# Side-chain changes in a minibinder against a UspA domain protein

The target was a UspA domain protein from Actinomycetes.

Target sequence: MAAKRIVVGVDGSEESKRALRWAARQAQLVGAELELITAWDIPVTFGVPVYADDVDLADAARQVLQETVAEVLGERPAVPVRPTVVQGQPARALVEASKDAELLVVGSRGRGGIVGALLGSTSDYCIRHAKCPIVVLHGDRDA

Starting binder sequence: SAEEFLRTMLRQLSEEELERLEEQAKRQEEAGPEKVILSLENLSYVPNVELMSAEEQIEVIREVRRER

Modelled complex:
């Protein structure tokens, strides 16, 4: 039996953690599972990859995702959680996942968000291209 | 479904928040929506009009308000 799925973008930022917490509440209310997507890529400077010889970027991303789940949802989340680590741009991964999701949830800004801007590049791209409805969680906008 | 998630979210909102969302949805429908964004203080909801038309979204908001 196919499960209802909510997709959440996770990059370790406080806004993405708020997005995850909110999405988990919705998943519990409607009986859905969560798919958490964290993206990584190889950093490039002057067209040359810049990384340490022994660094496993995918494993580092998985560890950040695991730590975020434990911090936000605890050791035993109330809903099924599917962590997914992909190589590439986060916005494109989220839009691709939205094709099979009932809802996409993101924070308004991520780690690279511009101070004072209402939306970061990931959320803006998702709003324009997602194939399901999207909820954007705002940070402390009134603070 | 998109409708199920929308109803679930709306049922968590105050009457004042629902009124604000309905007003926003009506205003954006009248303006000829290129992109509909329904905003509250802590979140924004962006429907997919291919899955649920603007008129259908307004009716769901009204139905949730009538439940109270």
């Amino acid at each position: 039996m196919a499960a209802k799925r909510i997709v959440v973008g996770v990059d370790g930022s406080e806004e993405s953690k708020r997005a995850l917490r909110w999405a988990a509440r919705q998943a519990q209310l409607v009986g859905a599972e969560l798919e958490l997507i964290t993206a990584w890529d190889i950093p490039v400077t002057f067209g040359v990859p810049v990384y340490a010889d022994d660094v496993d970027l995918a494993d580092a991303a998985r560890q950040v995702l695991q730590e975020t789940v434990a911090e936000v949802l605890g050791e035993r989340p109330a809903v099924p959680v599917r962590p997914t680590v992909v190589q590439g741009q986060p916005a494109r991964a989220l839009v691709e996942a939205s094709k099979d999701a009932e809802l996409l949830v993101v924070g308004s800004r991520g780690r690279g968000g511009i101070v004072g801007a209402l939306l970061g590049s990931t959320s803006d791209y998702c709003i324009r291209h997602a194939k399901c409805p999207i909820v954007v969680l705002h940070g402390d906008r009134d603070a | 479904s998109a409708e199920e998630f929308l109803r679930t979210m709306l049922r968590q909102l105050s009457e004042e928040e629902l009124e604000r969302l309905e007003e926003q949805a009506k205003r954006q429908e009248e303006a000829g929506p290129e992109k509909v964004i329904l905003s509250l203080e802590n979140l924004s909801y962006v429907p997919n009009v291919e899955l649920m038309s603007a008129e259908e979204q307004i009716e769901v908001i009204r139905e949730v308000r009538r439940e109270r």

All structures and outcomes reported here were computed, and none has been confirmed by experiment.

## 1. M9E, L40V and P47R

The candidate carrying M9E, L40V and P47R was predicted to bind far worse than the starting design, which stayed the current lead. It could not be placed reliably on the target. In the binder's first helix, Met9 had rested against target Trp22, while Leu40 and Pro47 had only grazed the target. A carboxylate may suit that aromatic surface poorly, although no change was isolated.

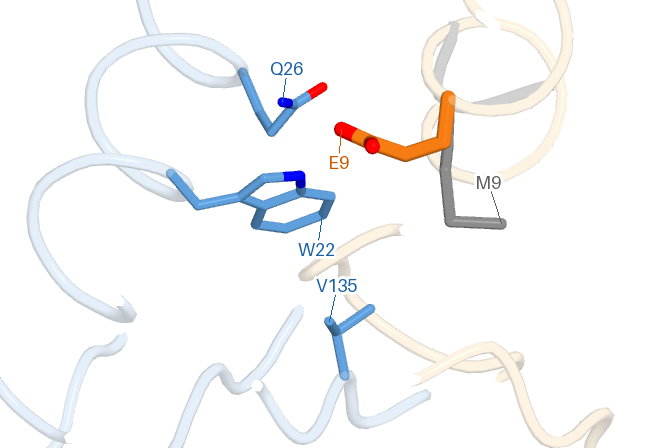
M9E, overlaid on the earlier design's pose near target Trp22, Gln26 and Val135, with the old side chain gray, the new one orange and target residues blue. These views use one predicted model apiece and draw its polar contacts as dashes; only those that persist from model to model count as bonds in the text.

## 2. S1D, K35L and N42Q

Together, S1D, K35L and N42Q scored far below the current lead, and no dependable pose emerged. Each replaced binder residue had made a hydrogen bond: Ser1 through its backbone to target Glu102, Lys35 to the backbone of target Ile127, and Asn42 backbone to backbone with target His138. Which change mattered remained unclear.

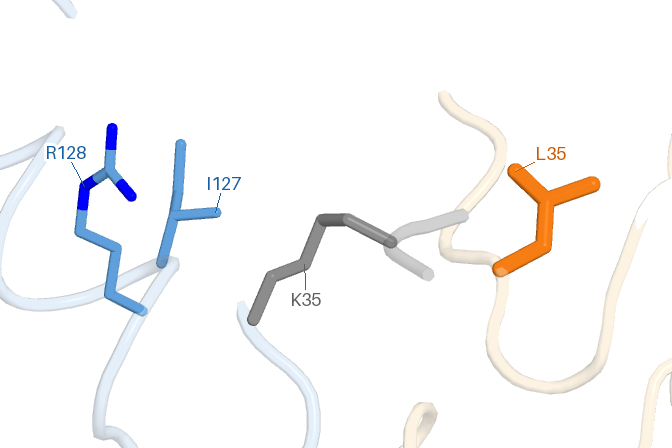
K35L, overlaid on the earlier design's pose beside target Ile127 and Arg128.

## 3. F5L, N48M and L51R

F5L, N48M and L51R were expected to leave affinity about the same and were not kept. Binder Leu5 covered target Ile6, Val30 and Glu102 as phenylalanine had, suggesting that an aromatic ring was unnecessary there. In the binder's second strand, Met48 extended the contact with target Cys132 to Lys131 and Pro133, while Arg51 remained peripheral.

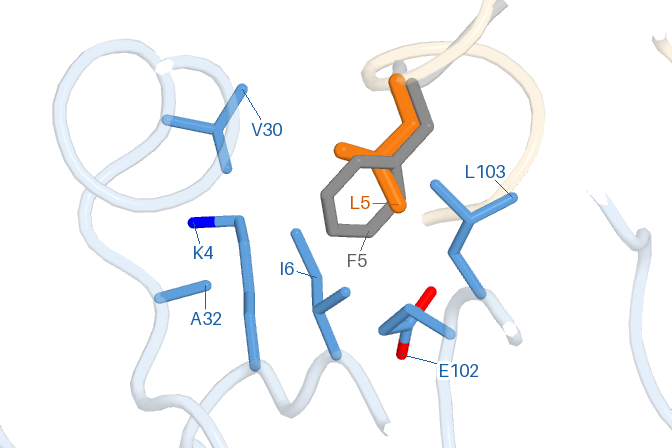
F5L among target Ile6, Val30, Glu102 and Leu103.

## 4. S1H, E4K and F5H

With S1H, E4K and F5H, the binder was predicted to bind far worse than the current lead, and its position became uncertain. Binder Glu4 had formed a salt bridge with target Lys4, so a lysine there may have introduced repulsion. The accompanying histidines at binder positions 1 and 5 could also have contributed.

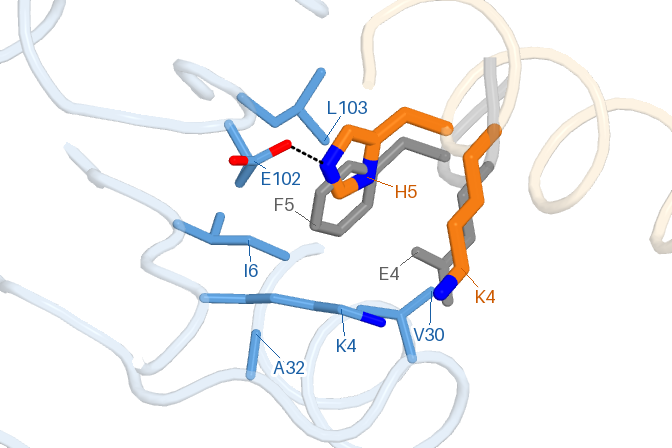
F5H and E4K near target Lys4, Ile6, Val30 and Glu102.

## 5. K35Y and E41A

K35Y and E41A were expected to reduce affinity sharply relative to the current lead. In the binder's first strand, Tyr35 lost both the hydrogen bond and the packing that lysine had made with target Ile127. Loop position 41 only skimmed the target, whether as glutamate or alanine. These contacts did not establish why the drop was so large.

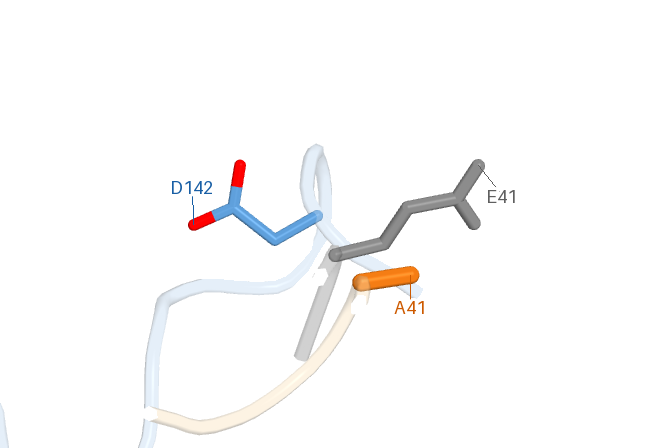
E41A near target Asp142.

## 6. S1D and Y45F

The pair S1D and Y45F scored below the current lead. Binder Asp1 kept the backbone hydrogen bond to target Glu102, and Phe45 packed against target Val135 as well as Pro133. Elsewhere, binder Asn48 lost its contact with target Cys132. An acid close to target Glu102 may have been unfavorable, but removal of the tyrosine hydroxyl was not tested separately.

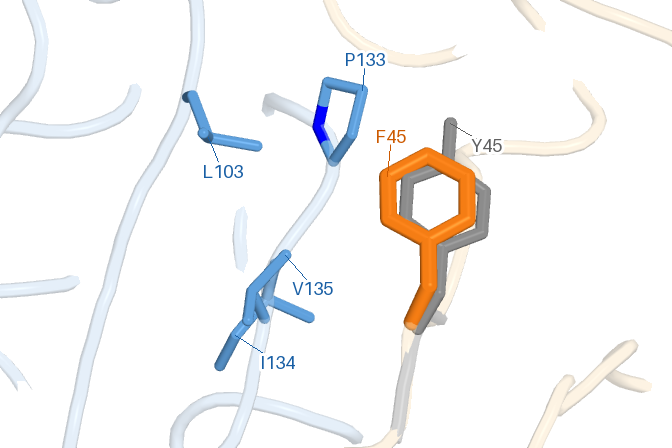
Y45F beside target Leu103, Pro133, Ile134 and Val135.

## 7. E4D and K35E

Predicted binding was essentially unchanged by E4D and K35E, and the current lead was retained. The shorter binder Asp4 preserved the salt bridge with target Lys4. Binder Glu35 made no lasting contact, while Asn48 gained a hydrogen bond to the backbone of target Ala130. The link to target Ile127 thus appeared dispensable, so its loss alone was unlikely to explain candidate 5.

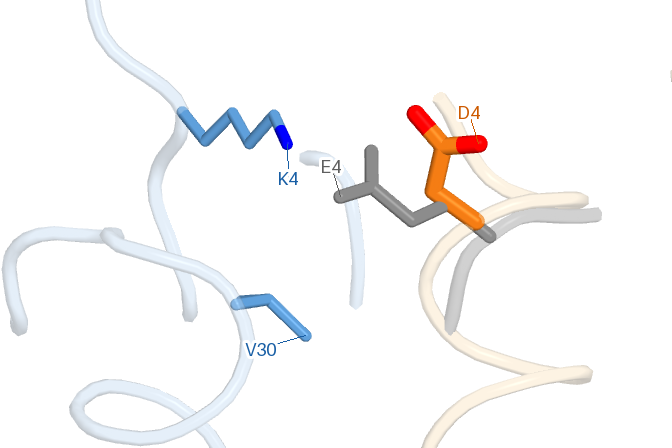
E4D near target Lys4 and Val30.

## 8. F5Q, S44T and I58L

The candidate with F5Q, S44T and I58L was predicted to bind better and became the current lead. Binder Gln5 kept the packing against target Ile6, Val30 and Glu102, reached Leu103, and added hydrogen bonds to Gln26 and Glu102. An amide plausibly suited this partly greasy, partly polar site, although the three changes were not separated.

Binder Thr44 retained serine's backbone pairing with target Val136 and its hydrogen bond to His138, and Leu58, in the third helix, stayed clear of the target. The gain came despite binder Gln12 and Lys35 losing their hydrogen bonds to target Gln26 and Ile127.

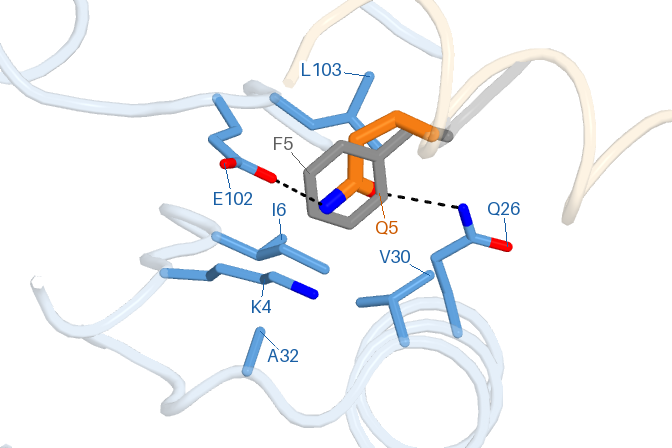
F5Q among target Ile6, Gln26, Val30, Glu102 and Leu103.

## 9. S1A, N42D and N48I

S1A, N42D and N48I scored far below the current lead. Binder Ala1 and Gln5 both lost their hydrogen bonds to target Glu102, and Gln5 also left target Ile6. Binder Asp42 kept the backbone bond to target His138, while Ile48 lay against target Lys131 and Cys132. The start of the first helix seemed less well anchored, but that may not account for the whole drop.

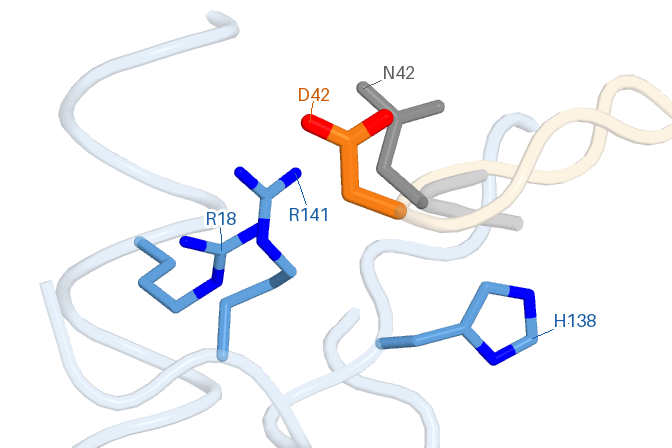
N42D near target Arg18, His138 and Arg141.

## 10. Q5R, E41Q and Y45H

A large reduction in affinity was expected from Q5R, E41Q and Y45H, which gave no reliable placement. In the current lead, binder Gln5 had hydrogen-bonded to target Gln26 and Glu102, Glu41 had formed a salt bridge with target Arg141, and Tyr45 had packed against target Pro133. Crowding by the long arginine, the lost negative charge or the smaller, polar ring could each have contributed.

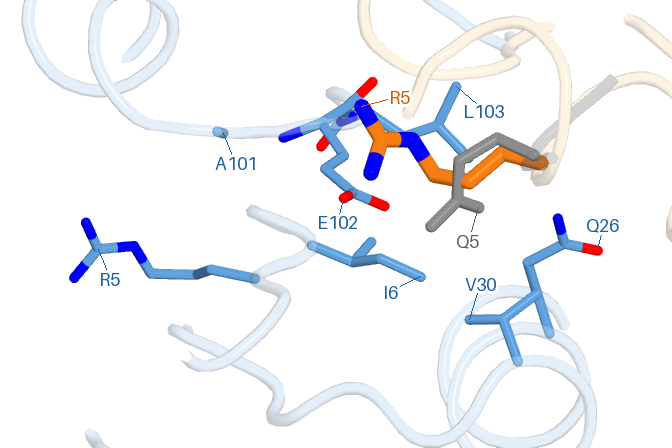
Q5R, overlaid on the earlier design's pose near target Ile6, Gln26, Val30 and Glu102.

## 11. M9F and T44V

The combination of M9F and T44V was predicted to bind far worse than the current lead. Binder Phe9 stayed against target Trp22 and also reached Val135. Binder Val44 kept its backbone pairing with target Val136 but, lacking a hydroxyl, lost the hydrogen bond to His138. Binder Gln5 also lost its bond to target Glu102. Several contacts were gained along the second strand, so the size of the decline was not readily explained.

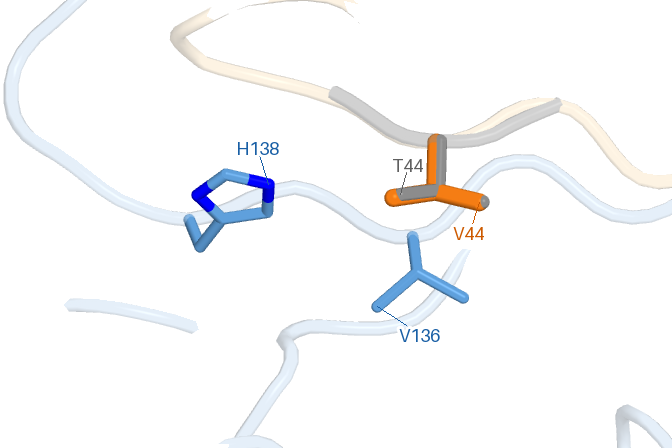
T44V beside target Val136 and His138.

## 12. N42H and L43V

N42H and L43V scored level with the current lead and were not adopted. Binder His42 maintained the backbone bond to target His138, which requires no particular side chain. Binder Val43 packed against target Leu137, which leucine had only brushed, while Val46 lost its packing with target Ile134.

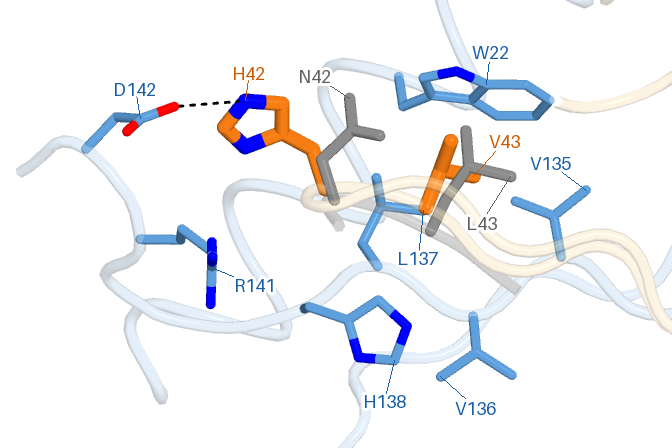
N42H and L43V near target Trp22, Val135, Leu137 and His138.

## 13. E41D, L43Y and L51A

E41D, L43Y and L51A were expected to reduce affinity relative to the current lead. Binder Tyr43 packed against target Trp22, Val135 and Leu137. However, the shorter Asp41 traded the salt bridge with target Arg141 for a backbone bond to His138, Ala51 lost its light contact around target Cys132, and Val46 left target Ile127. The added aromatic packing evidently did not secure a net gain.

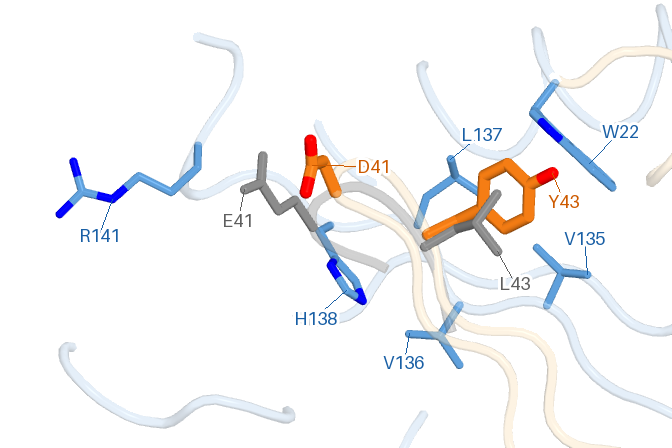
L43Y and E41D near target Trp22, Val135, Leu137, His138 and Arg141.

## 14. M9F and P47I

The candidate with M9F and P47I scored above the current lead and replaced it. Binder Phe9 lay against target Trp22, and Ile47 packed against target Pro133, which proline had scarcely reached. Binder Leu43 also settled onto target Trp22, Val135 and Leu137, although Gln5, Tyr45 and Val46 each lost a packing contact.

Fuller coverage of this nonpolar surface probably helped, and isoleucine generally suits a strand better than proline. M9F had also appeared in candidate 11, so its effect may depend on the accompanying change.

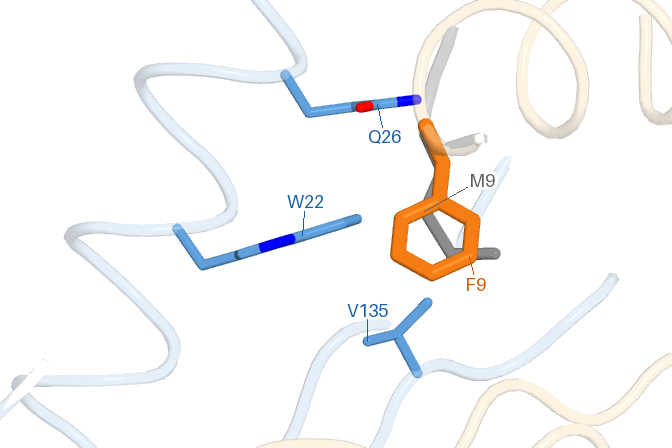
M9F beside target Trp22, Gln26 and Val135.

## 15. N42E and L51F

With N42E and L51F, the binder was predicted to bind about as well as the current lead, which was retained. Binder Glu42 again preserved the backbone bond to target His138. Binder Phe51 added target Lys131 to leucine's contacts with Cys132 and Pro133, with no evident benefit from the larger side chain.

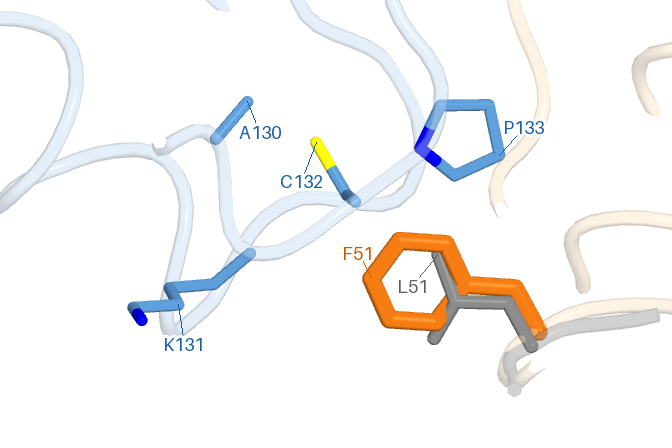
L51F near target Lys131, Cys132 and Pro133.

## 16. Q5T and T44L

Q5T and T44L scored on a par with the current lead and were not carried forward. Binder Thr5 gave up nearly all of glutamine's contacts, and Leu44 kept the backbone pairing with target Val136 but lost the bond to His138. New hydrogen bonds from binder Gln12 to target Gln26 and from the Leu43 backbone to target His138 may have compensated. Neither the amide at position 5 nor the hydroxyl at 44 appeared essential in this background.

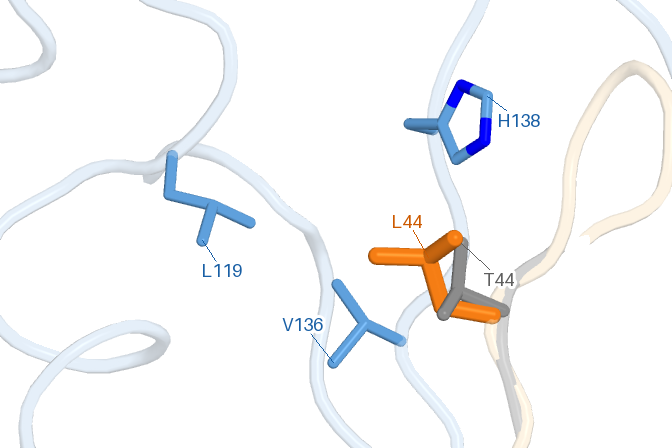
T44L near target Leu119, Val136 and His138.

## 17. E4W and N42Y

No appreciable shift in affinity was expected from E4W and N42Y, and the current lead stood. Binder Trp4 exchanged the salt bridge with target Lys4 for packing against Val30, and removed a negative charge near target Glu102. These effects may have offset one another. Binder Tyr42 kept the backbone bond to target His138.

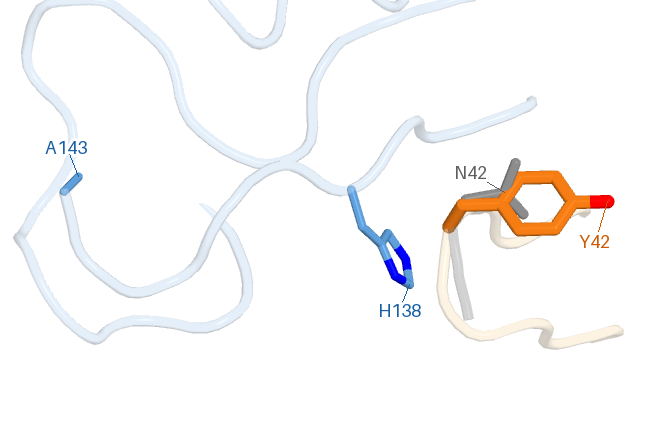
N42Y near target His138 and Ala143.

## Final design and preferences of the target

Candidate 14 was the best design overall. It carried F5Q, M9F, S44T, P47I and I58L, and was predicted to bind far better than the starting design, with a confidently modelled interface.

Final binder sequence: SAEEQLRTFLRQLSEEELERLEEQAKRQEEAGPEKVILSLENLTYVINVELMSAEEQLEVIREVRRER

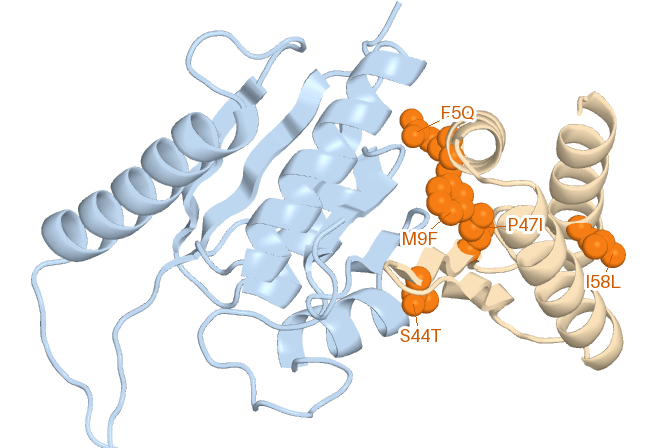
The final complex, with the target pale blue, the binder pale orange and side chains that differ from the start as orange spheres.

The predictions favored a binder strand paired with the target's edge strand, through backbone bonds from binder positions 42, 44 and 46 to target His138, Val136 and Ile134. Positions 42 and 44 each tolerated varied side chains in some combinations. The surrounding surface favored hydrophobic binder residues: Phe9 and Leu43 at target Trp22, Tyr45 at target Leu103 and Val135, and Ile47 and Leu51 at target Pro133.

In the binder's first helix, the predictions favored Gln5, which combined packing with hydrogen bonds to target Gln26 and Glu102, although other uncharged residues could serve. Binder Thr8 and Gln12 covered target Leu29, and position 4 accepted either an acid facing target Lys4 or tryptophan against target Val30.

The predictions argued against lysine at binder position 4, histidine or arginine at 5, glutamate at 9 and arginine at 47. Every candidate that replaced binder Ser1, Glu41 or Tyr45 also scored lower. Because all changes were made in groups, these cautions apply to the combinations tried and remain inferences for any single residue.